The target, a DNA methyltransferase: MQSFTERVVAIIQQIPPGHVMTYGQVAAEAGNPRGARQVVRVLHSMSKKYDLPWHRIINAQGGISTPENAEEKGNAQRQRLTSEGVQFDDKGRIPLEIYRWHPPL

The starting binder, a nanobody: QGQLVESGGGLVQPGGSLRLSCADAGSGFSHAPLAWYRQAPGKERELVARIITLSLTYYADFVKGRFTISRDNAKSTLYLQMNSLKPEDTAMYYCARIRYGVSGDSTYWGQGTRVTVSA

Folding the sequences together gives this model.
Amino acid sequence: MQSFTERVVAIIQQIPPGHVMTYGQVAAEAGNPRGARQVVRVLHSMSKKYDLPWHRIINAQGGISTPENAEEKGNAQRQRLTSEGVQFDDKGRIPLEIYRWHPPL
Amino acid sequence: QGQLVESGGGLVQPGGSLRLSCADAGSGFSHAPLAWYRQAPGKERELVARIITLSLTYYADFVKGRFTISRDNAKSTLYLQMNSLKPEDTAMYYCARIRYGVSGDSTYWGQGTRVTVSA
Repeated sequence: MQSFTERVVAIIQQIPPGHVMTYGQVAAEAGNPRGARQVVRVLHSMSKKYDLPWHRIINAQGGISTPENAEEKGNAQRQRLTSEGVQFDDKGRIPLEIYRWHPPL
Repeated sequence: QGQLVESGGGLVQPGGSLRLSCADAGSGFSHAPLAWYRQAPGKERELVARIITLSLTYYADFVKGRFTISRDNAKSTLYLQMNSLKPEDTAMYYCARIRYGVSGDSTYWGQGTRVTVSA
């Protein structure tokens, strides 16, 4: 019924300020544990349309850098997360043990 | 933009069942995560159930398997099937759309539908 893209958008819209999810985590929650690359594509194509909090999605190591990262985009993501109270460690990584979002019960 | 309109409340005996509906008239975004909340007299509004995707749902502990949240995206309608109702389930029931975004967060509430469980 729901497409993978629709499930990804819905999951991302539930991440509150000061919390993060990894691309792989979003993919698994959306029903395709191997779909992290597709989550990246969804963020690229859908973030503006749905006002997605794209800055709250990070890699499995807690990093915000990407191979295609323009320095400007990485700086914007860091600034948004910092303004939400997220603290980066000495290696510029986000401690997932502290900030990983778990859907509310 | 879109409004949430609940229906299906009423008076029912303990052990009975009701099915609540929430029409989501949201323009251009019919798959948004939705939730049911309730508020009993003198109490704060509390989460009953949340549906993120068709298969990703969460329930408050007090539900204990008695309620089922679901949605029909073709009809833009959210449901709450309520079975084995107890007097303590008496409350005003609200559907809500809660969304986090870059531009800010938004919460839309319906007007509510009353559920009364009494002998």

The site centered on the target helix running from Thr5 to Gln14 and the loop after it. On one side lay target Tyr50 and Asp51, and on the other the target's tail, including Pro103 and Pro104. The nanobody met this surface mainly through its binding loops, CDR1, CDR2 and CDR3. Numbering is sequential along each chain and follows no antibody scheme.

Nothing here was measured: every structure and every effect on binding was predicted. Each variant made substitutions in the working design, the best binder up to that point, and was compared with it.

## Variant 1: Thr53→Tyr and Gly104→His

Thr53 in CDR2 rested against target Arg7 and Ile11, while Gly104 in CDR3 grazed target Asp51. With these substitutions, predicted affinity fell sharply. No reliable complex emerged, perhaps because both small residues had given way to rings that needed more room.

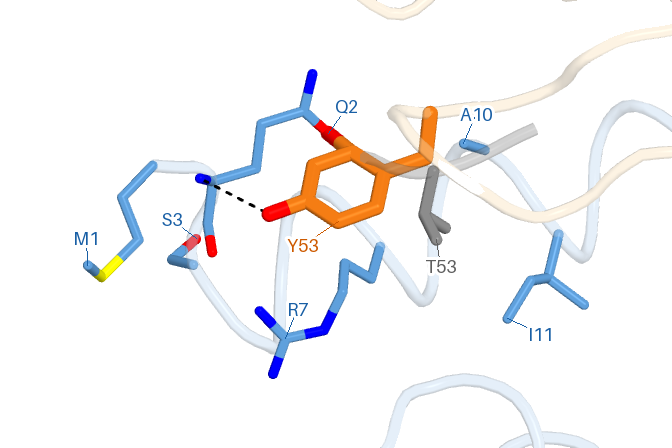
Thr53→Tyr, with the old side chain gray, the new one orange, and target residues including Arg7 and Ile11 blue. In every panel, a dashed line is a polar contact in that particular model; only those that persist from model to model count as bonds in the text.

## Variant 2: Thr53→Ser and Val102→Pro

Thr53 touched target Arg7 and Ile11, and the backbone of Val102 in CDR3 hydrogen-bonded to target Asp51. The computed verdict for binding was severe impairment, with no dependable placement of the binder. Serine lacks threonine's methyl group and proline has no backbone NH to donate, so either contact could have suffered.

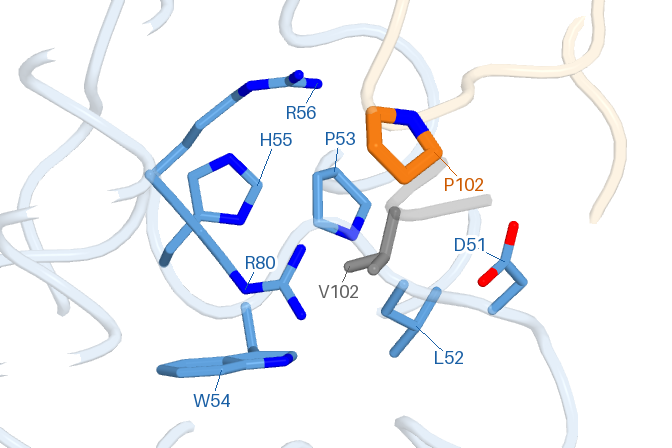
Val102→Pro, overlaid on the earlier pose near target Asp51 and Pro53.

## Variant 3: Thr53→Ala and Tyr58→Phe

Within CDR2, Thr53 met target Arg7 and Ile11, and Tyr58 lay along target Pro103, Pro104 and Leu105. The model suggested that this pair greatly hindered recognition. The complex was too uncertain to interpret. Each substitution removed a hydroxyl, and alanine probably also covered less of the helix.

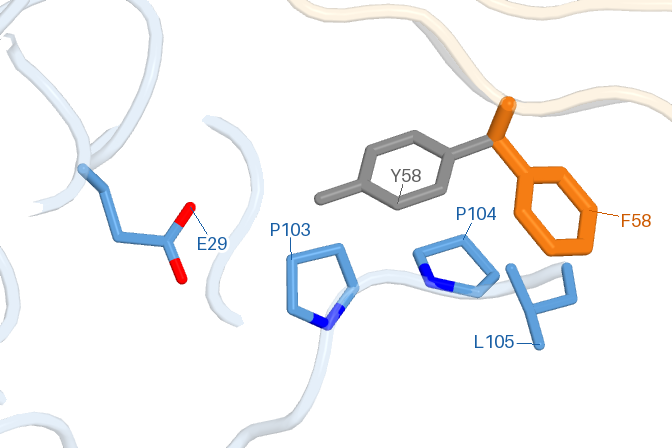
Tyr58→Phe, overlaid on the earlier pose beside target Pro103, Pro104 and Leu105.

## Variant 4: Leu54→Phe and Ser103→Asn

Leu54 in CDR2 touched target Gln2 and made a backbone hydrogen bond to it, while Ser103 in CDR3 hydrogen-bonded to target Asp51. When both were replaced, predicted binding was greatly weakened. The binder found no convincing position, possibly because the larger side chains disturbed these polar contacts.

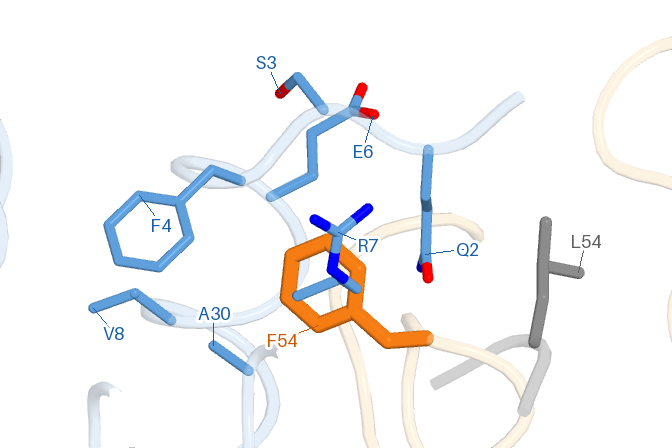
Leu54→Phe, overlaid on the earlier pose near target Gln2 and Arg7.

## Variant 5: Pro33→Ser and Tyr100→Trp

Pro33 in CDR1 sat against target Ala10 and Gln14. Tyr100 in CDR3 covered target Gln13 through Pro17 and paired its backbone with that of Gln13. With these substitutions, expected affinity dropped steeply. No trustworthy structure resulted; a polar serine or an oversized tryptophan could have been responsible.

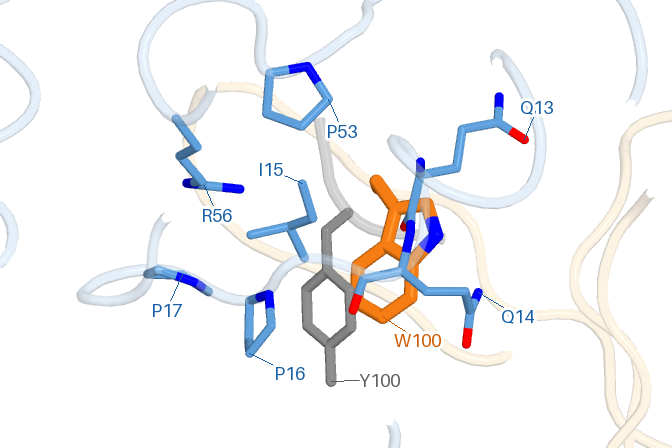
Tyr100→Trp, overlaid on the earlier pose against target Gln13 through Pro17.

## Variant 6: Gly28→Asp and Phe29→Ser

Neither Gly28 nor Phe29, both in CDR1, made lasting contact with the target. The predicted verdict for binding was improvement, and this variant became the working design. The new residues made no lasting contact either, so contacts did not explain the gain. The loop's preferred shape may have shifted.

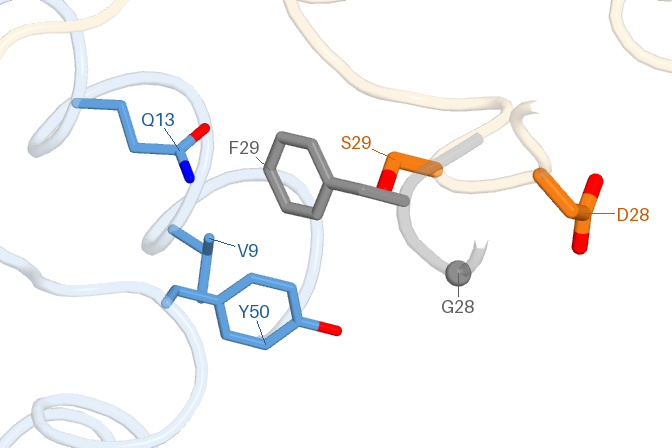
Gly28→Asp and Phe29→Ser, with target Val9, Gln13 and Tyr50.

## Variant 7: His31→Phe and Pro33→Ala

In the working design's CDR1, His31 touched target Glu6 and Pro33 touched target Gln14. The model suggested that the pair greatly enhanced recognition, and both substitutions were carried forward.

Phe31 reached target Val9 and Tyr50 as well as Glu6, while Ala33 stayed against Gln14. New hydrogen bonds joined binder Asp28 to target Tyr50 and binder Ser30 to target Gln2 and Glu6, although binder Leu54 no longer leaned on Gln2. A more hydrophobic ring plausibly suited the valine and tyrosine, and removing proline may have let the loop settle, but the two effects could not be separated.

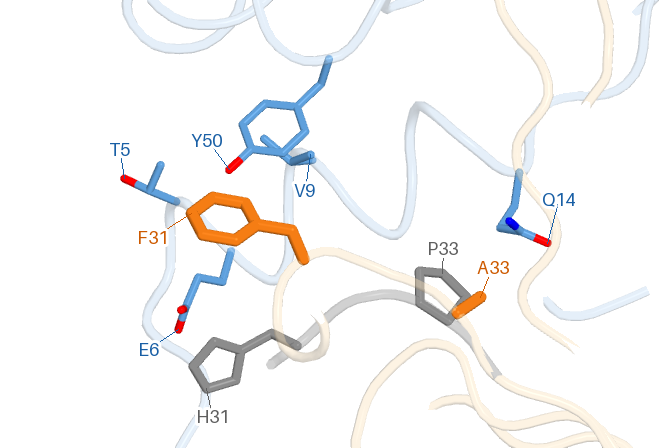
His31→Phe and Pro33→Ala near target Glu6, Val9, Gln14 and Tyr50, with the old binder overlaid on the new pose.

## Variant 8: Ala33→Ser and Val102→Asp

Ala33 contacted target Gln14, while Val102 hydrogen-bonded to target Asp51 through its backbone and touched Pro53. When these substitutions entered the working design, modelled binding was much weakened. The binder could not be placed reliably. Repulsion between the new aspartate and target Asp51 was one plausible cause, though Ser33 had also accompanied the loss in variant 5.

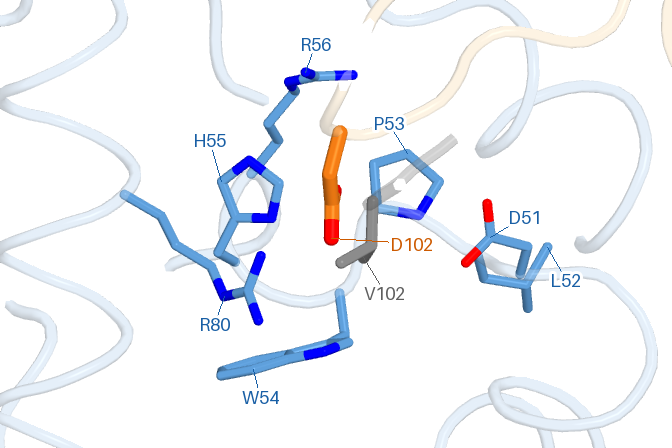
Val102→Asp, overlaid on the earlier pose near target Asp51, Pro53 and Arg80.

## Variant 9: Phe31→Tyr and Ile98→His

Phe31 lay against target Glu6, Val9 and Tyr50, and the backbone of Ile98 in CDR3 hydrogen-bonded to target Gln14. With these substitutions, predicted affinity rose, making this the working design.

Both new residues kept their predecessors' contacts. Binder Val102 gained contact with target Arg80, while binder Arg50 lost its hydrogen bonds to target Gln14 and Pro104, and binder Ile52 lost touch with target Trp101. These shifts offered no clear explanation, and neither substitution could be credited alone.

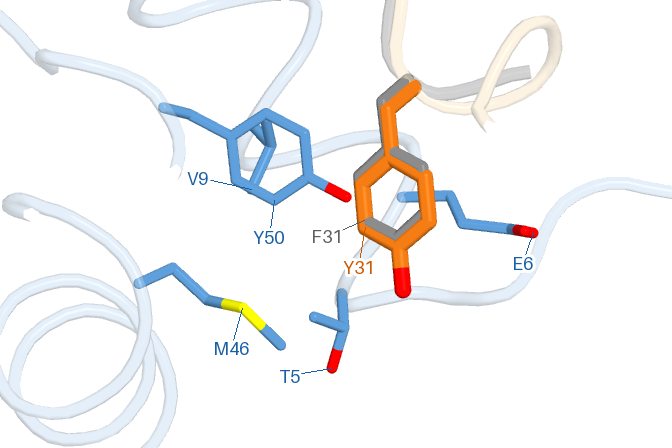
Phe31→Tyr beside target Glu6, Val9, Met46 and Tyr50.

## Variant 10: Tyr31→Arg and Tyr58→Leu

Tyr31 covered target Glu6, Val9 and Tyr50, and Tyr58 rested on target Pro104. The computed verdict for binding was a large impairment, and no credible complex formed. Both substitutions removed aromatic rings, whose flat faces probably suited these surfaces better than a flexible cation or a branched chain.

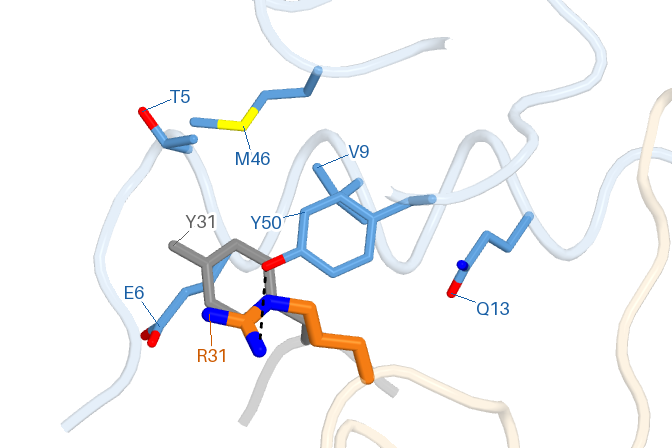
Tyr31→Arg near target Glu6, Val9 and Tyr50.

## Variant 11: Ile52→Phe and Leu56→His

In CDR2, Ile52 nestled against target Ala10, Ile11 and Gln14, and Leu56 bridged target Ile11 and Pro103. The model suggested that replacing them strongly hindered recognition. The binder's position was left uncertain. This largely hydrophobic patch may have had little room for phenylalanine or little to offer a polar histidine.

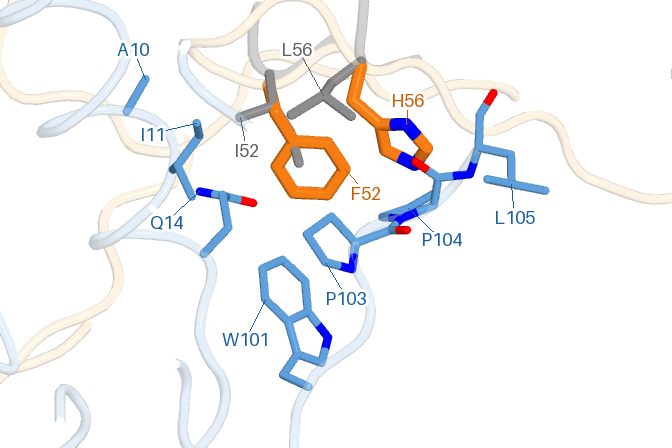
Ile52→Phe and Leu56→His, overlaid on the earlier pose near target Ala10, Ile11, Gln14 and Pro103.

## Variant 12: Arg99→Lys and Tyr100→Ser

Arg99 in CDR3 touched target Gln13 and formed a salt bridge with Asp51, while Tyr100 spanned target Gln13 through Pro17. When both were replaced, expected binding was greatly weakened. No dependable structure emerged. Lysine kept the positive charge, so the missing ring seemed the likelier cause, though it was not tested alone.

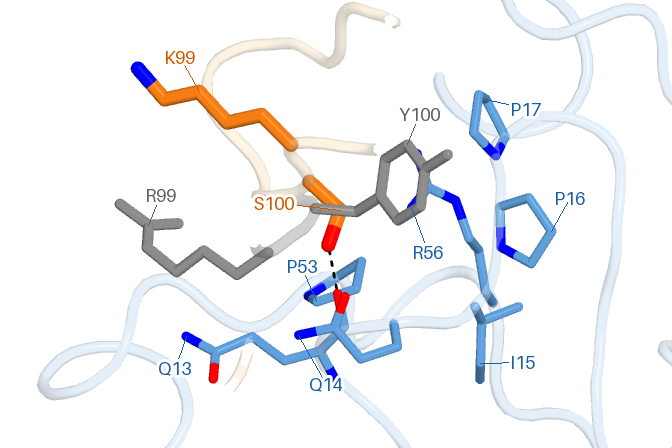
Arg99→Lys and Tyr100→Ser beside target Gln13 through Pro17.

## Variant 13: Tyr31→Phe and Tyr100→Glu

Tyr31 met target Glu6, Val9 and Tyr50, and Tyr100 lay along target Gln13 through Pro17. With these substitutions, predicted affinity fell sharply.

Phe31 kept the same partners. Glu100 retained the backbone hydrogen bond and gained a salt bridge to target Arg56, but lost Ile15 and Pro17. Binder Arg99 also lost its salt bridge to target Asp51. The new charge pair apparently could not make up for these losses.

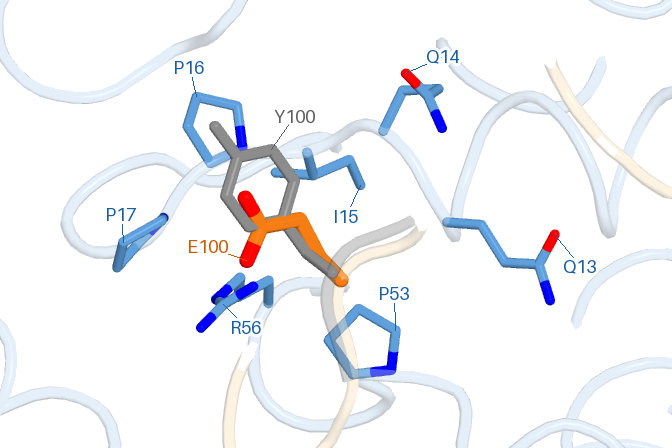
Tyr100→Glu with target Gln13 through Pro17 and Arg56.

## Variant 14: Tyr31→Phe and Val102→Ser

Tyr31 contacted target Glu6, Val9 and Tyr50, while Val102 sat against target Asp51 and Arg80. The modelled verdict for binding was impairment. Phe31 again kept its contacts, and Ser102 hydrogen-bonded to both of valine's partners. Those bonds may have been worth less than valine's close fit, although losing the Tyr31 hydroxyl could also have mattered.

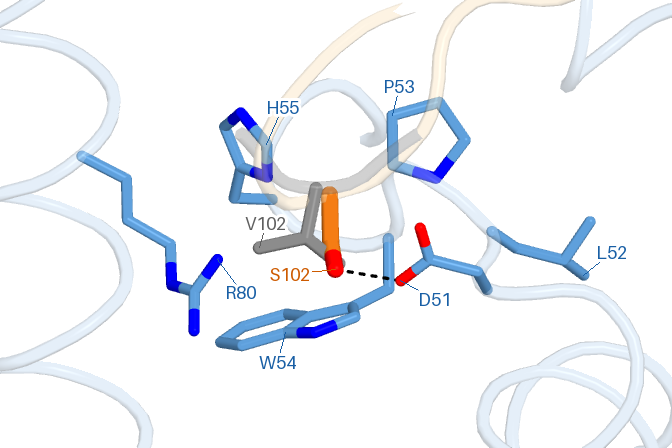
Val102→Ser near target Asp51 and Arg80.

## Variant 15: Asp28→Val and Ser30→Gln

In CDR1, Asp28 hydrogen-bonded to target Tyr50, and Ser30 to target Gln2 and Glu6. The model suggested that these substitutions severely hindered recognition, and it gave no reliable complex. Valine's side chain cannot hydrogen-bond, and glutamine may have been too long to stand in for serine.

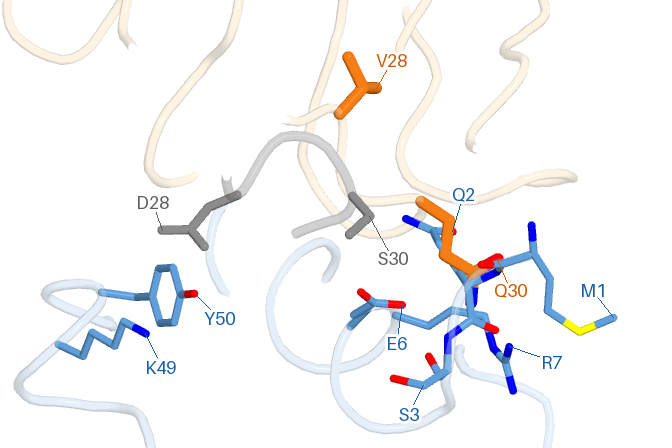
Asp28→Val and Ser30→Gln, overlaid on the earlier pose near target Gln2, Glu6 and Tyr50.

## Variant 16: Leu54→Phe and Gly101→Arg

Leu54 now only brushed target Gln2, and Gly101 in CDR3 skimmed target Asp51, Pro53 and Arg56. When this pair entered the working design, predicted binding was much weakened, with no convincing placement. Arginine may have crowded the loop or been repelled by target Arg56, but Phe54, also present in variant 4, remained a suspect.

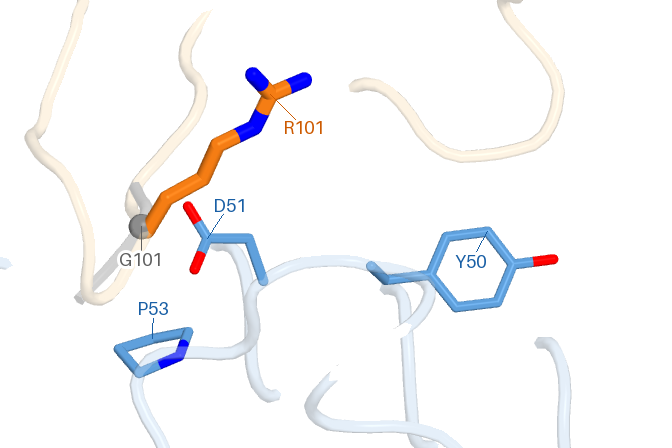
Gly101→Arg beside target Tyr50, Asp51 and Pro53.

## Variant 17: Ser30→Pro and Arg99→Gln

Ser30 hydrogen-bonded to target Gln2 and Glu6, while Arg99 touched target Gln13 and paired with Asp51. With these substitutions, computed affinity dropped steeply.

Pro30 made no lasting contact, and binder Asp28 let go of target Tyr50. Gln99 still touched target Gln13 but, being neutral, formed no salt bridge. The loss of polar anchors in both loops probably explained the result.

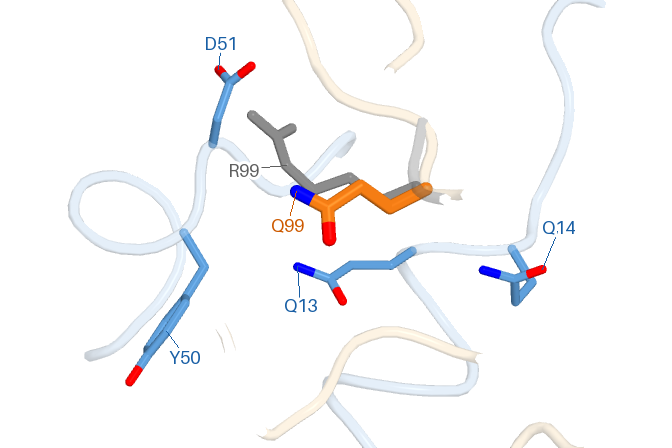
Arg99→Gln near target Gln13 and Asp51.

## Variant 18: Ala33→Val and Tyr100→Ile

Ala33 rested on target Gln14, and Tyr100 stretched across target Gln13 through Pro17. The predicted verdict for binding was severe impairment. No trustworthy complex resulted. Both replacements branch close to the backbone, which may have caused crowding, and isoleucine lacks tyrosine's broad face.

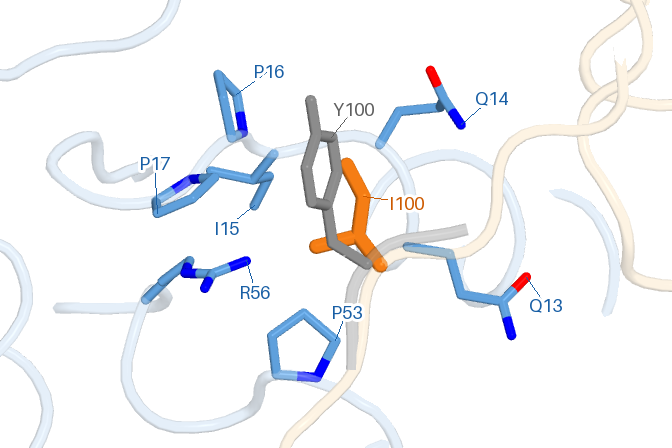
Tyr100→Ile beside target Gln13 through Pro17.

## Variant 19: Tyr58→Val and Val102→Gln

Tyr58 touched target Pro104, and Val102 lay against target Asp51 and Arg80. The model suggested that the pair hindered recognition.

Val58 still reached target Pro104. Gln102 kept valine's partners, added contact with target Pro53 and Trp54, and hydrogen-bonded to target His55, Arg80 and the Leu52 backbone. These gains may not have repaid the cost of stripping water from a flexible amide, or of losing the ring at position 58.

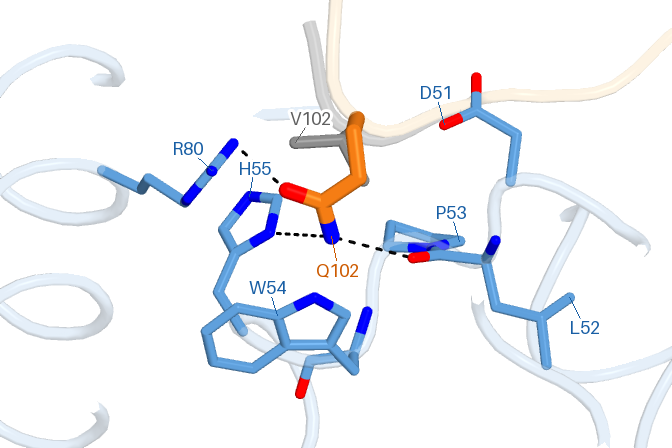
Val102→Gln among target Asp51 through His55 and Arg80.

## The resulting design

Variant 9 was the best overall, with predicted binding far better than that of the start. It carried Gly28→Asp, Phe29→Ser, His31→Tyr, Pro33→Ala and Ile98→His.

Its sequence: QGQLVESGGGLVQPGGSLRLSCADAGSDSSYAALAWYRQAPGKERELVARIITLSLTYYADFVKGRFTISRDNAKSTLYLQMNSLKPEDTAMYYCARHRYGVSGDSTYWGQGTRVTVSA

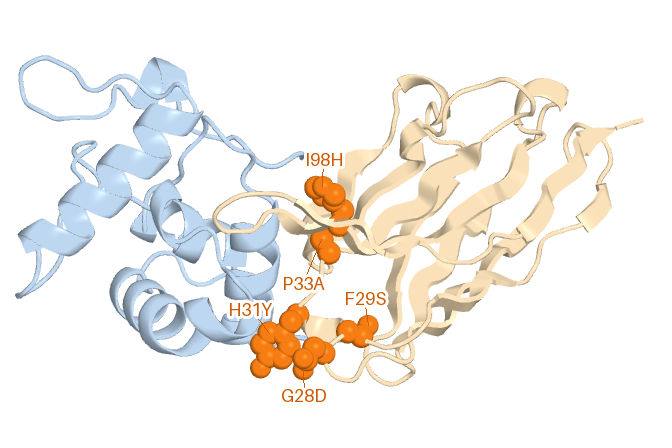
The final complex, with the target pale blue, the binder pale orange and side chains that differ from the start as orange spheres.

Because substitutions came in pairs, the preferences of single positions remained inferences. In CDR1, the predictions favored an aromatic ring at 31 against target Glu6, Val9 and Tyr50, a small alanine at 33, and short hydrogen-bonding side chains at 28 and 30. In CDR2, they favored keeping Ile52, Thr53 and Leu56 around target Ile11, with Tyr58 on target Pro104. In CDR3, they favored Arg99 opposite target Asp51, Tyr100 along target Gln13 through Pro17, and a compact, nonpolar valine at 102, with the loop's backbone hydrogen-bonded to target Gln13, Gln14 and Asp51.

The predictions disfavored variants that added bulk at snug positions or at the CDR3 glycines, removed the interface tyrosine rings, or put proline where the backbone made hydrogen bonds. They also disfavored those that traded a well-fitted ring or hydrophobic side chain for a polar one, even when new hydrogen bonds or a salt bridge appeared.